# Reading a nanobody interface on a TNase-like protein

One tyrosine stands out on the surface of this target, a TNase-like domain-containing protein. It lies in a loop, where phenylalanines from both CDR1 and CDR3 of the starting nanobody rest against it.

Target sequence: MYQYKAKLIKIVDGDTVDALIDCGFSTFKKERIRLYGINTPECRTRDKEEKKRGLAAKARLKELIKEGKNEFVVETTIDKKGKYGRLLGQLFRTEDSLQSYNDILVNEGHAKEYYGGKK

Starting nanobody: QVQLVETGGGLVQAGGSLRLSCAASGRSIRFYAIAWFRQAPGTEREFVALIDPGGSTNYADSVKGRFVISRDNDKNMAYLQMNSLKSEDTAIYYCGAKEFFSEDYYRNPDGYDYWGQGTQVTVSS

Predicted complex (target, then binder):
Amino acid sequence: MYQYKAKLIKIVDGDTVDALIDCGFSTFKKERIRLYGINTPECRTRDKEEKKRGLAAKARLKELIKEGKNEFVVETTIDKKGKYGRLLGQLFRTEDSLQSYNDILVNEGHAKEYYGGKK
Amino acid sequence: QVQLVETGGGLVQAGGSLRLSCAASGRSIRFYAIAWFRQAPGTEREFVALIDPGGSTNYADSVKGRFVISRDNDKNMAYLQMNSLKSEDTAIYYCGAKEFFSEDYYRNPDGYDYWGQGTQVTVSS
């Protein structure tokens, strides 16, 4: 497991971002990162109530990352991607943060814990 | 960075019980798997028990039915209840933490990124 500095490219939804990851040695990778252990409501749905909650979760994640000036630390195992080509990780304001953004979204009621598909 | 501190070790007679605690600080352990390993002098660290972020547990065959691992994420704690202790259980017990991405390595100490300094458990006959 490793921690990498990253810069936000785009917030896809409340549990998914695109980021430029500093891998060291002047190597940078664009990756889609799934926030490990959580699930947020869908932003792209015909269900108006789910869409509202999904947009709220997305907006909150954007706010959290913006407070860190669009820079954050991602904790991940970079050699493990799901079959959809996404990294799983926790996003932190700094390497010393007590709570990840994953953790904050759960505590604020924007996300539910989710560990589906393992094993 | 996660710091882990084990407590609750000591001297106990065979057949007795102890409860070990693993106190985490510096970071929430909600999304980490927590495991206990043990090490007797001159041996490698041996897997004892794991609890994953979702609450599923796994045990070494030598401790099944005698040991119970648990966690309390609100207190940032994990526990190992050890019952029916045997002299073979004498060791230094370590708690370790890892992200659950790498399921294939949870019984291998090399798969863990954070470790406590250990607590001695001595079982007298």

That tyrosine is the target's Y36, and nearby are its acidic residues E75, D103 and E113. Numbering runs sequentially along each chain and follows no antibody scheme. All structures and binding outcomes here are computational predictions, not measurements. Each design makes one substitution in the working design, meaning the best nanobody so far, and is compared with it.

## Design 1: F100->T

F100->T in CDR3 leaves predicted affinity about the same. The phenylalanine only grazes the target's Y36 and K118, and threonine makes no consistent contact. The ring appears to contribute little, and the starting nanobody remains the working design.

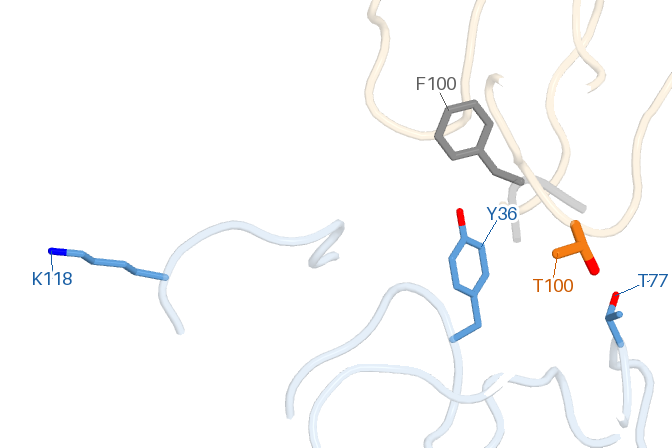
F100->T near the target's Y36, T77 and K118, with the old side chain in gray, the new one in orange and target residues in blue. Throughout, dashed lines are the polar contacts of just the one model drawn; only those that persist from model to model count as bonds in the text.

## Design 2: R27->E

R27->E in CDR1 is expected to reduce affinity sharply. The arginine forms a salt bridge with the target's E75, lies against F92 and hydrogen-bonds to the backbone of E95 and S97. With glutamate, no reliable binding pose emerges. A negative charge probably suits neither E75 nor the backbone carbonyls, and R27 stays.

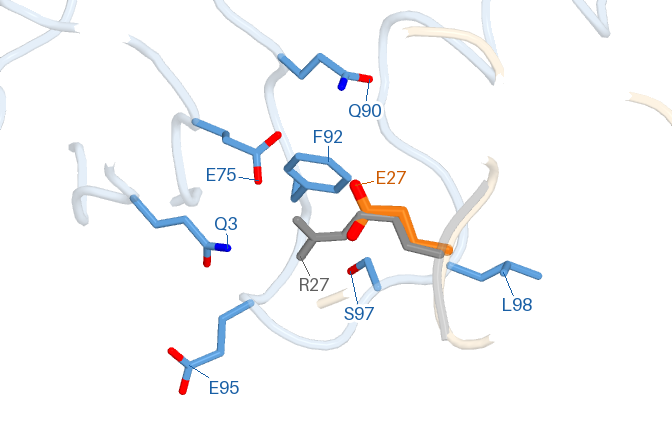
R27->E, laid onto the earlier design's pose, with the target's E75, F92, E95 and S97.

## Design 3: E99->L

With E99->L in CDR3, the nanobody is predicted to bind more tightly. The glutamate touches the target's M1 and E75, placing two negative charges close together. Leucine keeps the packing against E75 without that repulsion, which is the likely benefit. Elsewhere, the binder's D113 and Y114 leave the target's M1, and D113 meets its Y2. L99 enters the working design.

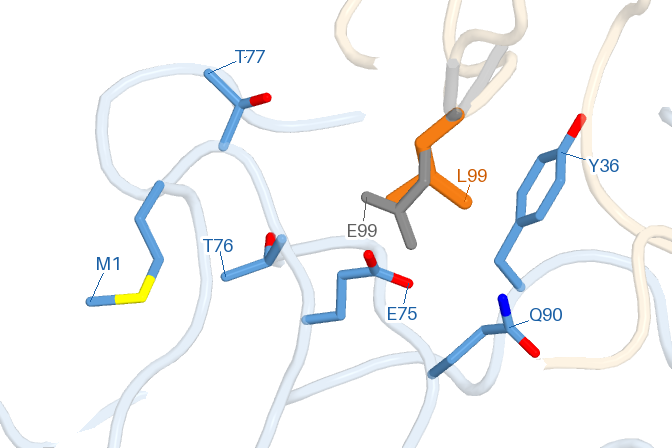
E99->L beside the target's M1, Y36 and E75.

## Design 4: S28->T

The calculation favors S28->T in CDR1. Serine makes a backbone-to-backbone hydrogen bond with the target's L98. Threonine preserves it, packs against L98 and hydrogen-bonds to the target's D103, as serine also does in the starting complex. The extra methyl group plausibly improves the fit.

Other binder residues gain contacts too: Q1 and Y32 hydrogen-bond to the target's E95 and Q90, respectively, and L99 reaches its Y36. T28 is carried forward.

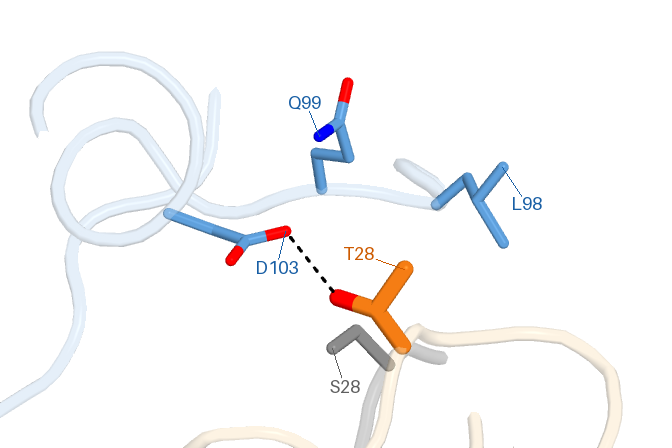
S28->T with the target's L98, Q99 and D103.

## Design 5: R27->L

Predicted affinity is far lower with R27->L. In the working design, this CDR1 arginine hydrogen-bonds to the target's Q3 and the backbone of E95, pairs with E75 and rests on F92. The leucine variant cannot be placed on the target with confidence. Since leucine brings no opposing charge, the result suggests that arginine's own polar interactions matter. R27 is retained.

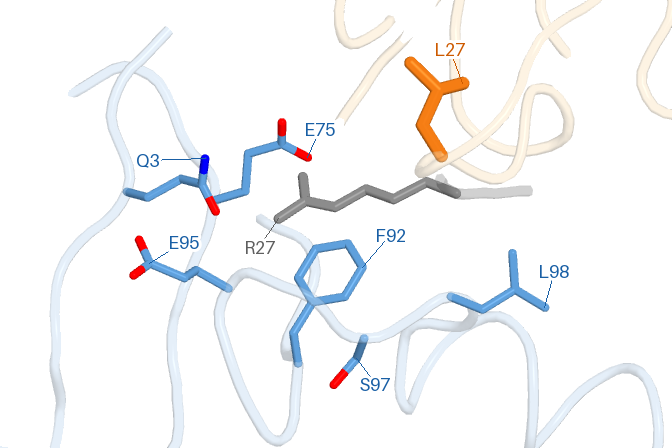
R27->L, laid onto the earlier design's pose, among the target's Q3, E75, F92 and E95.

## Design 6: T28->V

T28->V in CDR1 performs about as well as the working design in silico. Valine keeps the backbone hydrogen bond and packing with the target's L98, and touches its D103 without a hydrogen bond. Threonine and valine have nearly the same shape, so a small branched side chain seems to matter more here than the hydroxyl. The working design keeps T28.

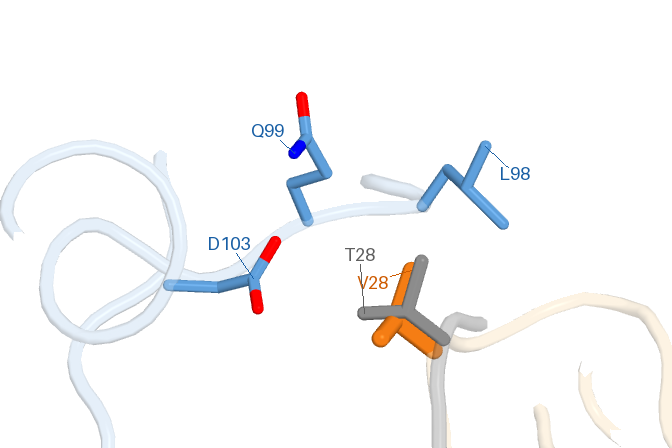
T28->V next to the target's L98, Q99 and D103.

## Design 7: D113->S

D113->S in the binder's CDR3 is expected to have little effect on affinity. In this comparison, aspartate touches the target's M1 and hydrogen-bonds to its backbone, whereas serine hardly reaches it. The binder's R30 also picks up a contact with the target's V106. The hold on the target's N-terminus looks dispensable, and the substitution is not adopted.

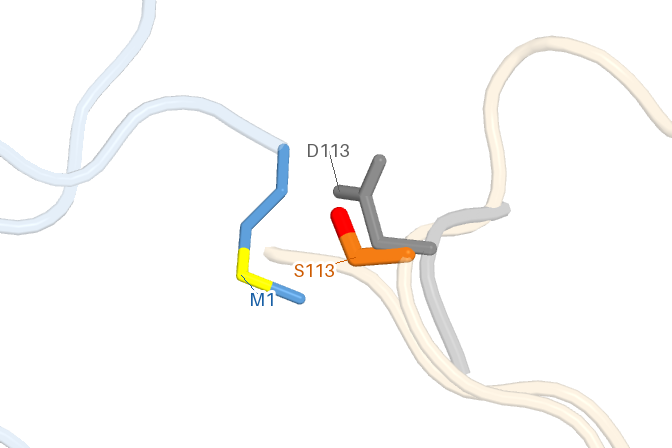
The binder's D113->S beside the target's M1.

## Design 8: F100->P

F100->P in CDR3 outperforms the working design in silico. Phenylalanine now contributes a backbone hydrogen bond to the target's Y36, and proline instead packs against that tyrosine. The binder's F101 gains contacts with the target's T76 and G89, while its L99 trades the target's Y36 and Q90 for Y2.

Threonine brought no gain here in an earlier background, so simply removing the aromatic ring is an unlikely explanation. Proline restricts the backbone and may hold the loop in a shape that fits. P100 joins the working design.

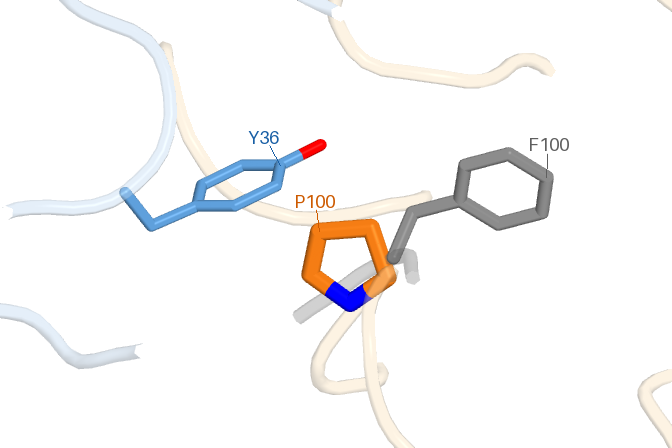
F100->P against the target's Y36.

## Design 9: R30->L

R30->L in CDR1 is strongly disfavored by the calculation. The arginine forms salt bridges with the target's D103 and E113, packs against the latter and hydrogen-bonds to N107. Leucine can neither balance those charges nor donate a side-chain hydrogen bond, which may be why the model finds no dependable pose. R30 stays.

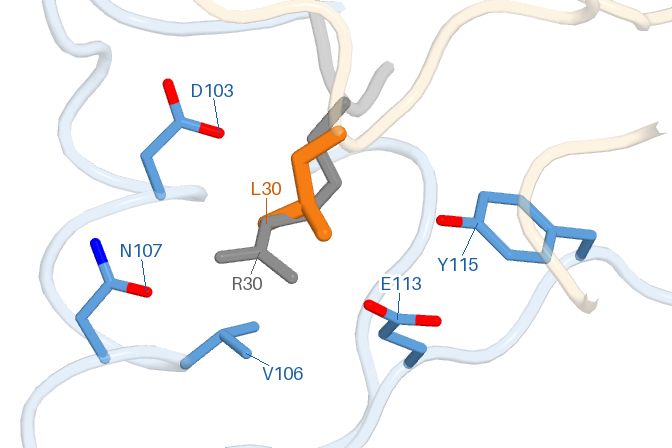
R30->L facing the target's D103, N107 and E113.

## Design 10: R30->H

The nanobody carrying R30->H is predicted to bind much more weakly. Histidine hydrogen-bonds to the target's D103 and E113 and still packs against E113, but the salt bridges and the bond to N107 disappear. It is shorter than arginine and mostly uncharged at neutral pH, so hydrogen bonding alone seems insufficient for this acidic patch. The working design is unchanged.

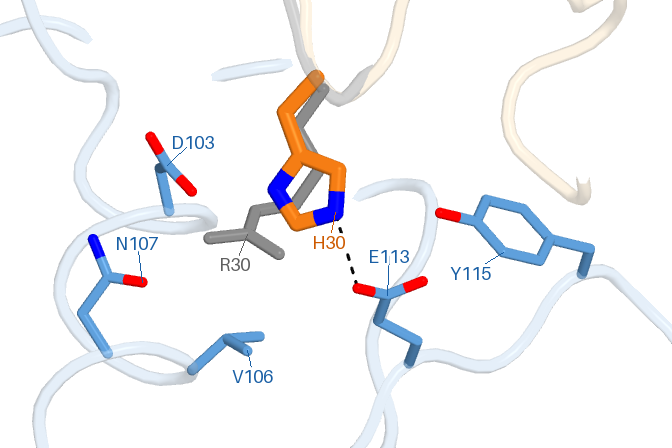
R30->H with the target's D103, V106, N107 and E113.

## Design 11: F31->Y

F31->Y in CDR1 lowers predicted affinity by a wide margin. The phenylalanine nestles among the target's Y36, G37, I38, Q90, N102, D103 and Y115. Tyrosine adds only a hydroxyl, yet no credible pose results. The pocket may lack room for that group or a partner to bond with it, though the contacts cannot settle which. F31 is kept.

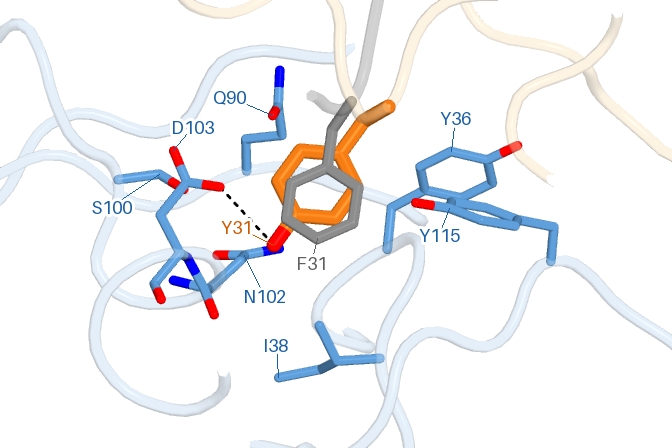
F31->Y among the target's Y36, I38, Q90, N102, D103 and Y115.

## Design 12: R27->P

R27->P underperforms badly in silico. Proline still touches the target's F92 but loses arginine's salt bridge to E75 and its hydrogen bonds to Q3 and E95. The binder's neighboring T28 also loses its hold on the target's L98 and its hydrogen bond to D103, suggesting that CDR1 shifts.

New hydrogen bonds from the binder's R30 and Y32 to the target's Y115 and Q90, respectively, evidently do not compensate. As with glutamate and leucine, the missing charge and reach are a likely cause. R27 remains.

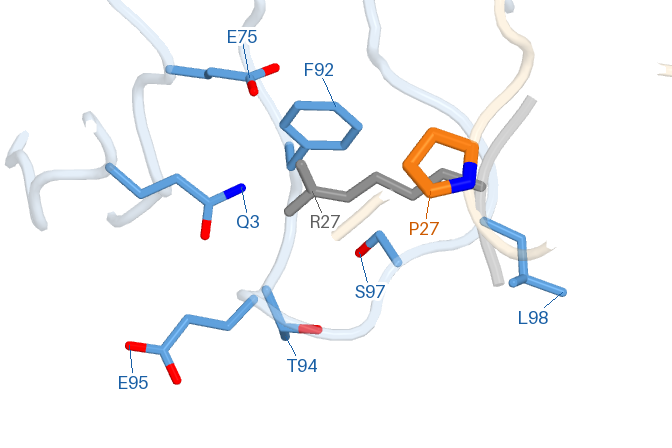
R27->P near the target's Q3, E75, F92, E95 and L98.

## Design 13: F31->V

A large drop in affinity is predicted for F31->V. Phenylalanine spans the pocket bordered by the target's Y36, Q90, N102 and Y115, while the valine variant yields no trustworthy pose. Valine is hydrophobic but probably too small to fill the space. Together with the tyrosine result, this points to a close match with the plain phenyl ring, which is retained.

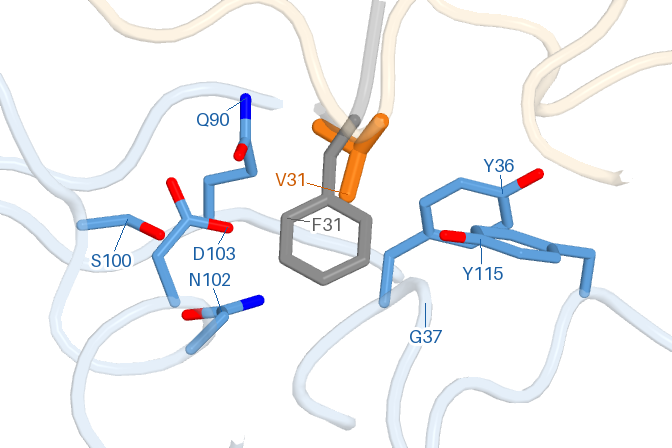
F31->V with the target's Y36, G37, Q90, N102 and Y115.

## Design 14: R30->T

R30->T is expected to reduce affinity greatly. Threonine hydrogen-bonds to the target's D103, but the salt bridges are gone, along with the contacts to its N107 and E113. In CDR3, L99 gains the target's T76 and F101 loses its G89. Like leucine and histidine, threonine appears to lack the length and charge needed to span the acidic pair, so R30 stays.

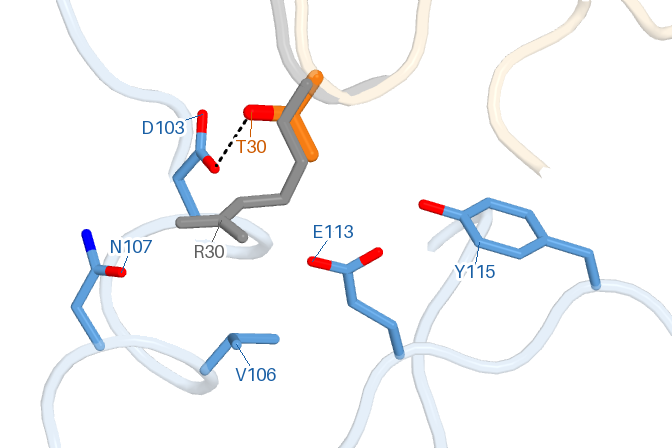
R30->T opposite the target's D103, N107 and E113.

## Design 15: E103->T

The calculation is essentially indifferent to E103->T in the binder's CDR3. Glutamate packs against the target's K80 and forms a salt bridge with it, while threonine keeps only the packing. This ion pair seems to add little, perhaps because water competes for a flexible loop lysine. The working design keeps E103.

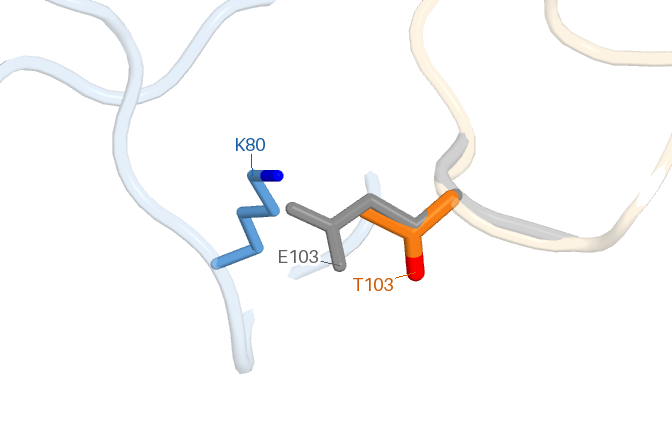
The binder's E103->T beside the target's K80.

## The resulting nanobody

The best design overall is design 8, which combines E99->L, S28->T and F100->P. It is predicted to bind far more tightly than the starting nanobody, and its interface is modelled with confidence.

Final nanobody: QVQLVETGGGLVQAGGSLRLSCAASGRTIRFYAIAWFRQAPGTEREFVALIDPGGSTNYADSVKGRFVISRDNDKNMAYLQMNSLKSEDTAIYYCGAKLPFSEDYYRNPDGYDYWGQGTQVTVSS

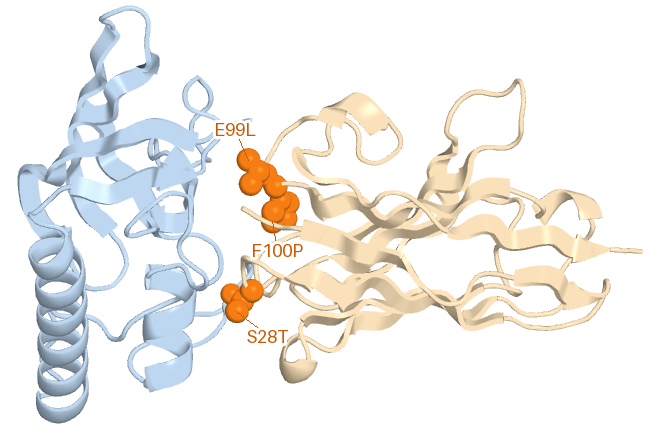
The whole final complex, with the target in pale blue, the binder in pale orange and the side chains that differ from the start as orange spheres.

## What this target wants from a binder

The predictions favor an interface anchored by CDR1. Binder position 27 calls for arginine, reaching the target's E75 and the backbone of E95 while lying on F92. Position 30 also calls for arginine, linking the target's D103, N107 and E113. Position 31 suits phenylalanine, which fills the pocket beside the target's Y36. At position 28, a small branched residue, threonine or valine, fits against the target's L98.

In CDR3, the predictions favor leucine at 99, beside the target's E75, and proline at 100, against its Y36. The binder's Y32, P53 and F101 also contact the target, but their importance is untested. Binder positions 103 and 113 each tolerate the small polar replacement tried.

The calculations argue against placing an acidic side chain near the target's E75, exchanging either anchoring arginine for a shorter or uncharged residue, and shrinking the binder's F31 or adding a hydroxyl to it.